Student: A tyrosine stands out among the mostly aliphatic side chains of this site, on a hemerythrin domain-containing protein from Caulobacter sp. S6.

The target sequence is: MFTAKKVCLALAAVVATAAGGMARAEAGPHEIPQSIAVEHAETLERLSALAKHKGPVGIEARKAVDLFRRHIAREEEYILPPLTLLPVLADGKVTPDMAWAVKMTDRVKADRELIFEEHTRVTDAMNALRVAGLKAHDKQAVEFAEAAATDSLNDIELMEPTVVMIGDYLHAKLPAQ

The starting minibinder, of 78 residues, is: MAEKLKEEYKNNNPDEVADELIEFVEENSDDEEEVKMMIKLIELAKGKVKKSKKKGSDDDLYFLFYILAFFLFVLLDK

Modelled complex:
């Protein structure tokens, strides 16, 4: 009880005082969060390696490569760049040069059904890869496919709502866009 | 704010930090979907802290705390 209120009150006070140190991450319409960029590259690399296998694992992995490549291209184009503003937005700072993010988050809102469909197709492809891996007794393929399906759920449940909230917050704070 | 959240999780019992943040969110939001998402964020941050003692992805841990800090800021700013 007291610790939770202490944490929340301290967070409000730190926001007021910690302005200078929070701009370490690069922000901009052509930047994406580094951890996600690494995750996308690693997932694509491992999926491409599985795509070289003969038999059902390779067949399903090749299908999954095509779907995953298209999906991450969309994410990197206009879904992920607004997330680079989080360090500054978490401190309550909004500036007019953030208008590029309003345009991107508006696209995310307009495309929500398409984005959900893409996540579903990627998840289905990863499940098909998982099934193929089970039949082939390929523990690496099964383990990878399960992890990739979990990542897709986190994108739907955390990243997209965060992007939408960024857009709503910017719309409330910036002059008419 | 994100650095302070990270410090509180690391310097205290992460289970207790998470429980207290969840209580705060439940007391200060009447939006069920917001509460559900914030609880998920709080639990993910707890899990990441517990794993970060073994050299993990510092970028993942850092980014997750910025997401959490932003939502807490929005909640406080109402």

Tutor: That is target Y169, which faces the binder's fourth helix. All structures and effects here are computed rather than measured, by comparing predicted interfaces.

Student: What does M1I+E8P+D77S do to the binder?

Tutor: It is predicted to be damaging, and cannot be placed reliably. Originally, M1 touches target L11 and V15, E8 meets target V7, and D77 pairs with target K173. Losing that salt bridge or putting proline in helix 1 could be responsible.

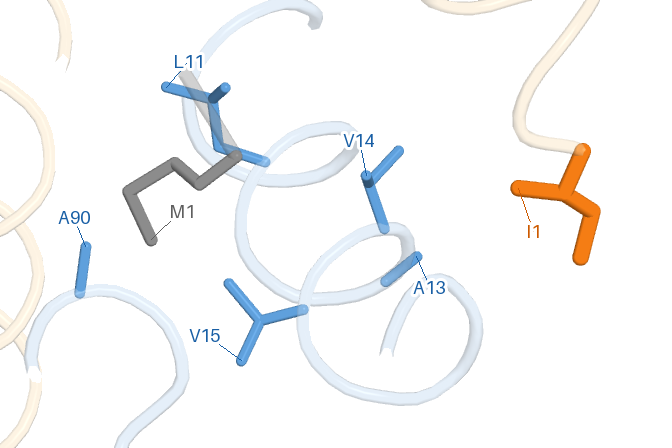
M1I is overlaid on the earlier pose near target L11 and V15, with the old side chain gray, the new one orange and target residues blue. In every panel, a dashed line is a polar contact in that particular model; the text follows the consensus of the predictions, so the two can differ.

Student: And D60M, in helix 4?

Tutor: That is predicted to be neutral. Aspartate grazes target S35, while methionine also reaches target I36 and E39, but only faintly. The starting design remains the current lead.

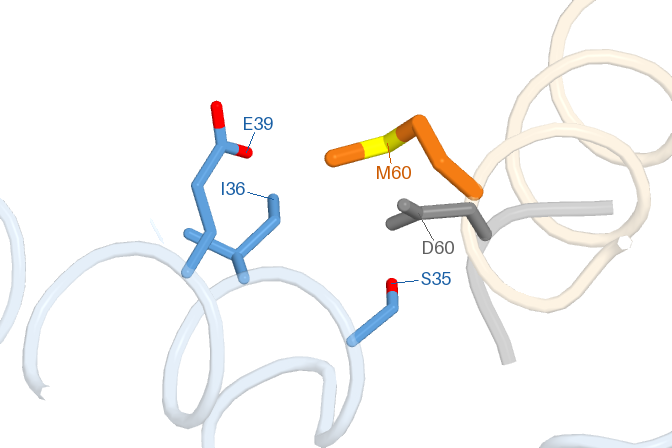
D60M is shown beside target S35, I36 and E39.

Student: How about E8I+M37V?

Tutor: The pair is predicted to be strongly deleterious, leaving no dependable pose. Binder M37 normally rests against target P161. Valine is shorter, and both new residues are beta-branched, which helices tend to disfavor, but neither substitution is isolated.

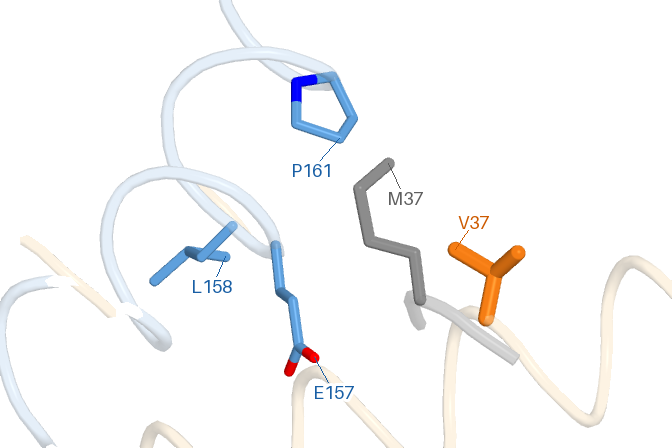
M37V appears with target E157, L158 and P161.

Student: What about M1F+L5W+F63Y+F70W?

Tutor: This variant is predicted to be damaging, and its placement is uncertain. Binder M1 and L5 ordinarily share target L11, while F63 and F70 flank target L86. Larger side chains may not fit these spaces.

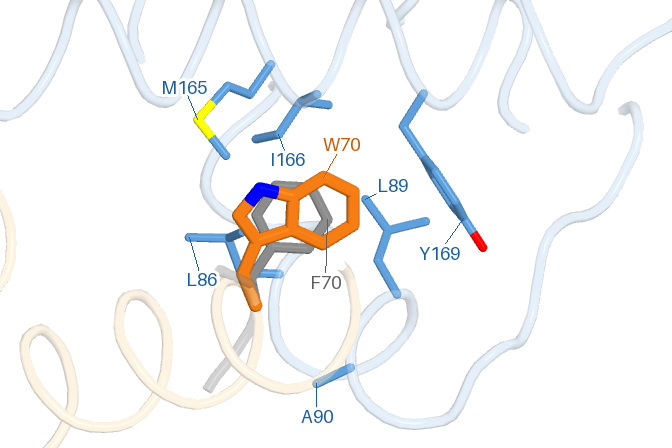
F70W is drawn among target L86, M165, I166 and Y169.

Student: How does A2V+L41F fare?

Tutor: It is predicted to be tolerated, without displacing the current lead. Binder position 2 makes no lasting contact, and either residue at 41 meets target L158. Helix 3 gains contact with target M165, perhaps offset by losses along helix 4.

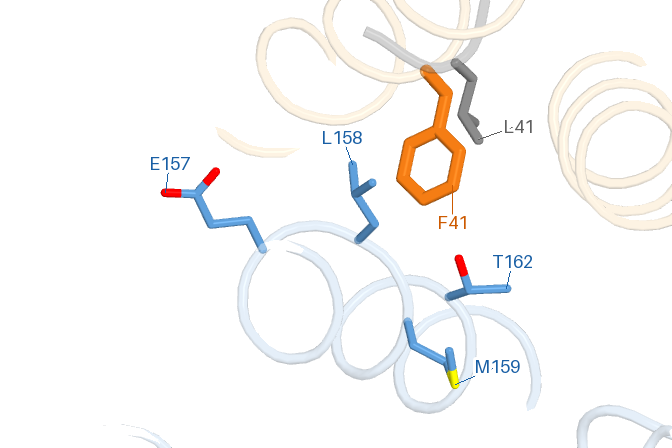
L41F is shown near target L158 and T162.

Student: And V35A, in helix 3?

Tutor: It is predicted to be neutral and is not kept. Neither side chain steadily touches the target, which probably explains the indifference.

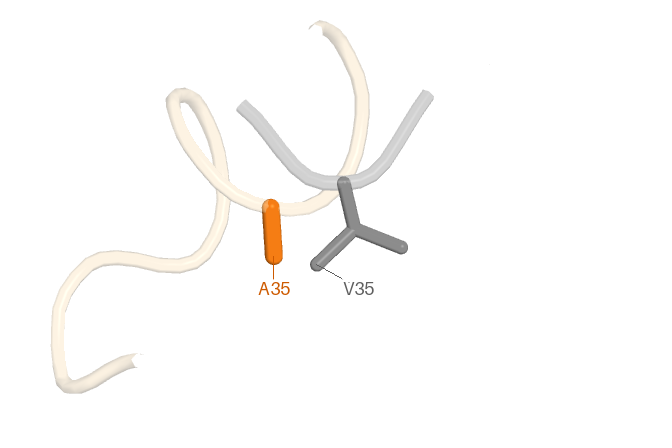
V35A is shown with no target residue close enough to draw.

Student: What happens with A2I+L44M+I67F?

Tutor: It is predicted to be severely damaging, with no credible docking. In the current lead, L44 lies against target L158 and I67 against target T162. A ring at 67 might crowd the interface, though the other substitutions could contribute.

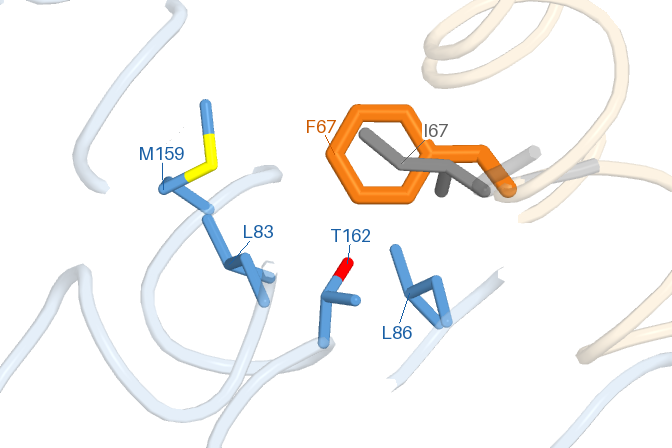
I67F appears with target L83, L86, M159 and T162.

Student: What about K40L+D60M+F73I?

Tutor: This is predicted to be beneficial and becomes the current lead. Binder L40 still touches target E157, without lysine's salt bridge. I73 keeps target A90 and G92 but leaves Y169, which now hydrogen-bonds to binder D77. Since D60M alone is neutral, the other substitutions plausibly matter more.

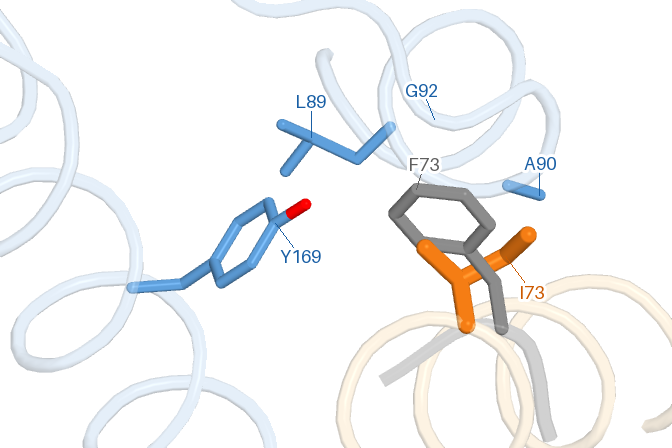
F73I is drawn beside target A90, G92 and Y169.

Student: And F70H?

Tutor: That is predicted to be strongly deleterious, and the pose becomes unreliable. Binder F70, in helix 4, nestles among target L86, L89, M165, I166 and Y169. Polar histidine probably suits this oily pocket poorly. The earlier tryptophan variant also fares badly, consistent with a size limit.

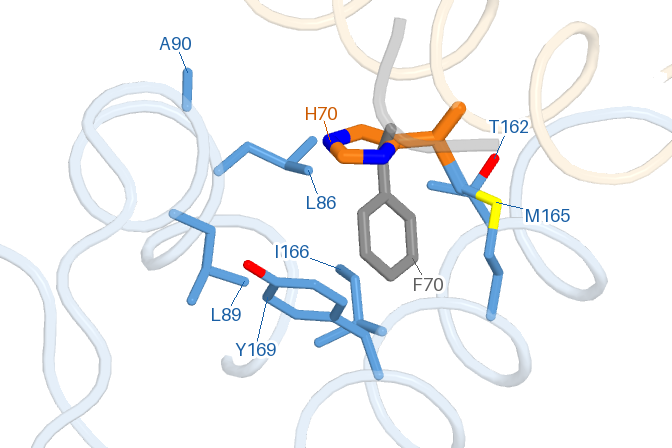
F70H is shown among target L86, L89, M165, I166 and Y169.

Student: What does E8S+N12Q+E34A+I73T do?

Tutor: It is predicted to be highly damaging. Binder T73 hydrogen-bonds to the backbone of target A90 but loses target G92, and the pose moves. The other positions have little contact to lose, so the contacts hardly explain so large an effect.

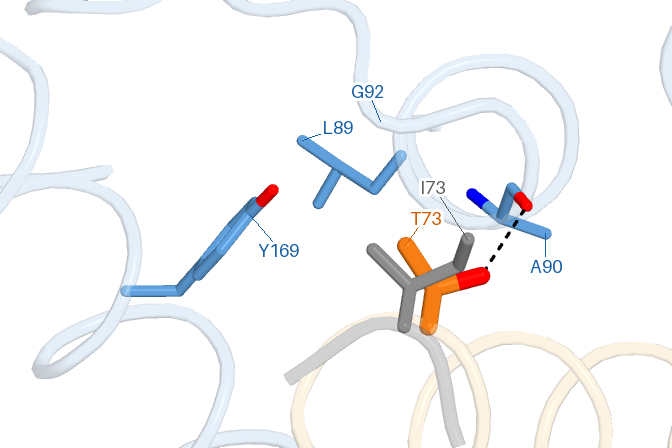
I73T appears near target A90, G92 and Y169.

Student: How about F63L?

Tutor: It is predicted to be advantageous and is carried forward. In helix 4, phenylalanine touches target P33, I36, L83 and L86. Leucine keeps I36 and reaches target M159, as binder I67 now does too. The smaller hydrophobic side chain may let the helix settle more snugly.

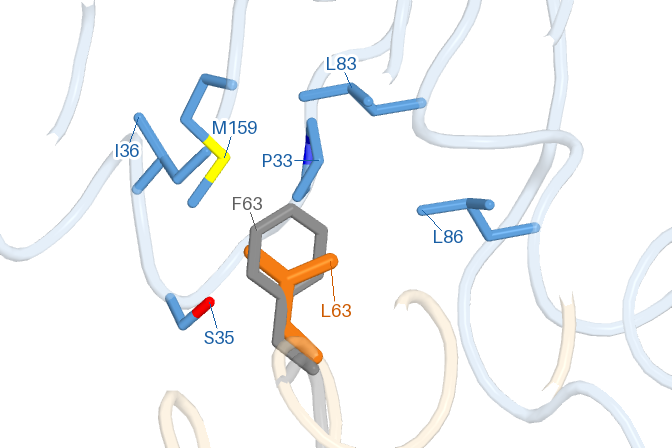
F63L is drawn with target P33, I36, L86 and M159.

Student: And D59Q?

Tutor: This substitution is predicted to be neutral, so D59 stays. Its contact with target S35 fades with glutamine, suggesting that this spot on helix 4 contributes little.

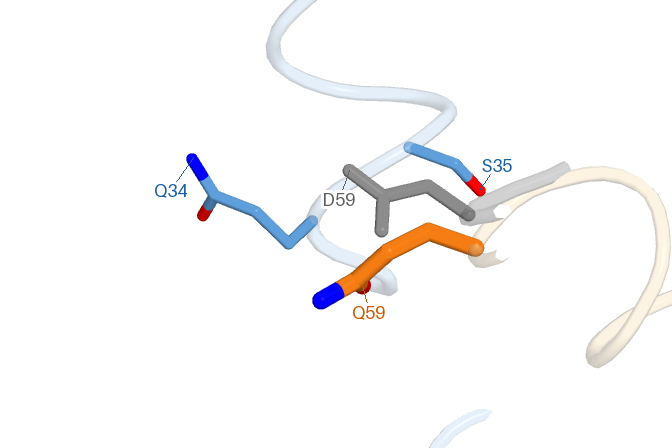
D59Q is shown beside target Q34 and S35.

Student: What comes of L44T+Y66D?

Tutor: The pair is predicted to be beneficial, and both join the current lead. Binder T44 sits against target L158, which leucine only brushes, while D66 keeps target P87 and adds L86. Smaller side chains may allow a closer approach despite their polarity, but neither earns separate credit.

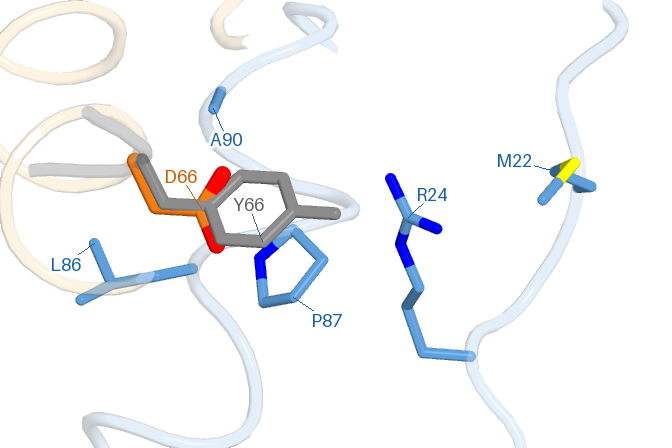
Y66D appears with target M22, R24, L86 and P87.

Student: And L41M+K48M+A69V+F71I?

Tutor: This variant is predicted to be advantageous and becomes the current lead. In helix 3, M41 extends beyond target L158 to P161 and T162, and M48 reaches target N154 and M159, where lysine had no steady partner. In helix 4, V69 adds target L11 and V15, while I71 keeps target M165 but releases T162. The binder shifts, and its T44 hydrogen-bonds to target E157. Broader nonpolar packing may explain the joint gain.

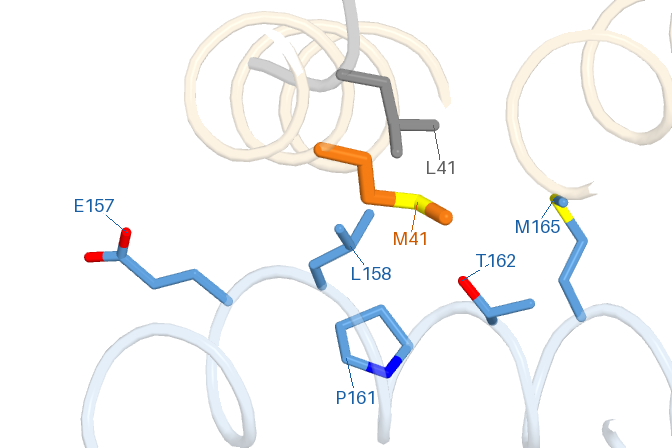
L41M is drawn against target L158, P161 and T162.

Student: What about M41L+M48K+M60D+D66Y?

Tutor: Restoring these starting residues is predicted to be strongly deleterious. Binder L41 and K48 touch only target L158, D60 loses target S35, and T44 loses its hydrogen bond as the pose changes. Y66 gains contacts, including target V14 and M22, so more contact at one position need not mean a better interface.

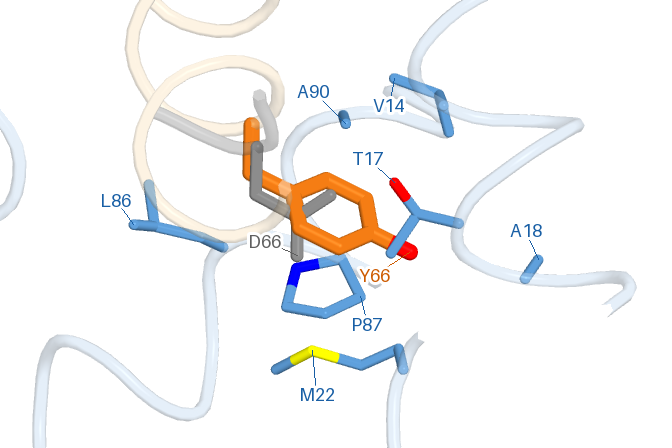
D66Y is shown among target V14, M22, L86 and P87.

Student: How does Y9R+L76V fare?

Tutor: It is predicted to be tolerated but is not adopted. Binder Y9, in helix 1, only skims target V14, while R9 and either residue at 76 lack steady contacts. That may be why little changes despite a shifted pose.

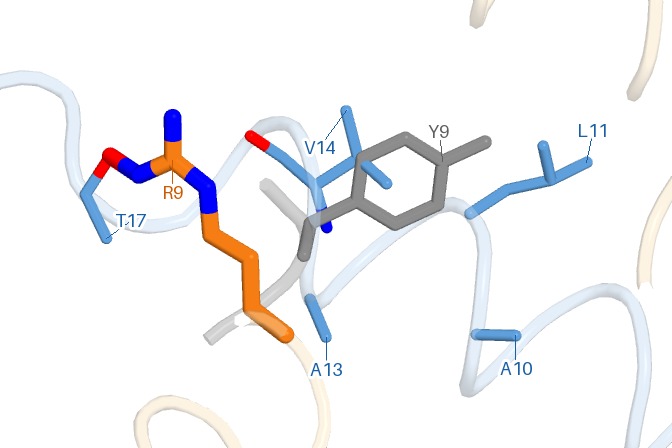
Y9R appears near target L11 and V14.

Student: Which design comes out best overall?

Tutor: The one carrying K40L+L41M+L44T+K48M+D60M+F63L+Y66D+A69V+F71I+F73I. Together these are predicted to be highly advantageous over the start, with a confidently modelled interface.

Its sequence is: MAEKLKEEYKNNNPDEVADELIEFVEENSDDEEEVKMMILMIETAKGMVKKSKKKGSDDMLYLLFDILVFILIVLLDK

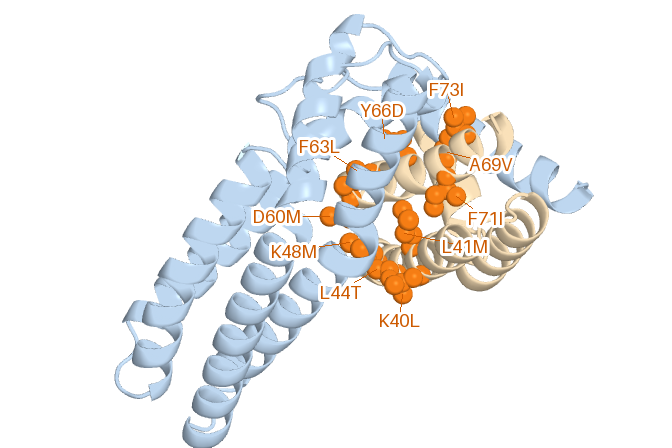
The final complex shows the target in pale blue and the binder in pale orange, with substituted side chains as orange spheres.

Student: So what does this target want from a binder?

Tutor: The predictions favor a largely hydrophobic face on helices 3 and 4, with phenylalanine at binder position 70 filling the pocket beside target Y169. Around it they favor moderate aliphatic side chains: L63 most directly, with I67, V69, I71 and I73 supported only in combinations.

Along target N154 to T162, the favored set has flexible methionines at binder positions 41 and 48 and a small threonine at 44, hydrogen-bonding to target E157. Binder D66 is compact beside target L86, and D77 supplies polar links to target Y169 and K173.

The predictions argue against histidine at 70 and, less certainly because those substitutions come in groups, against extra bulk at 63, 67 or 70, valine at 37 and threonine at 73.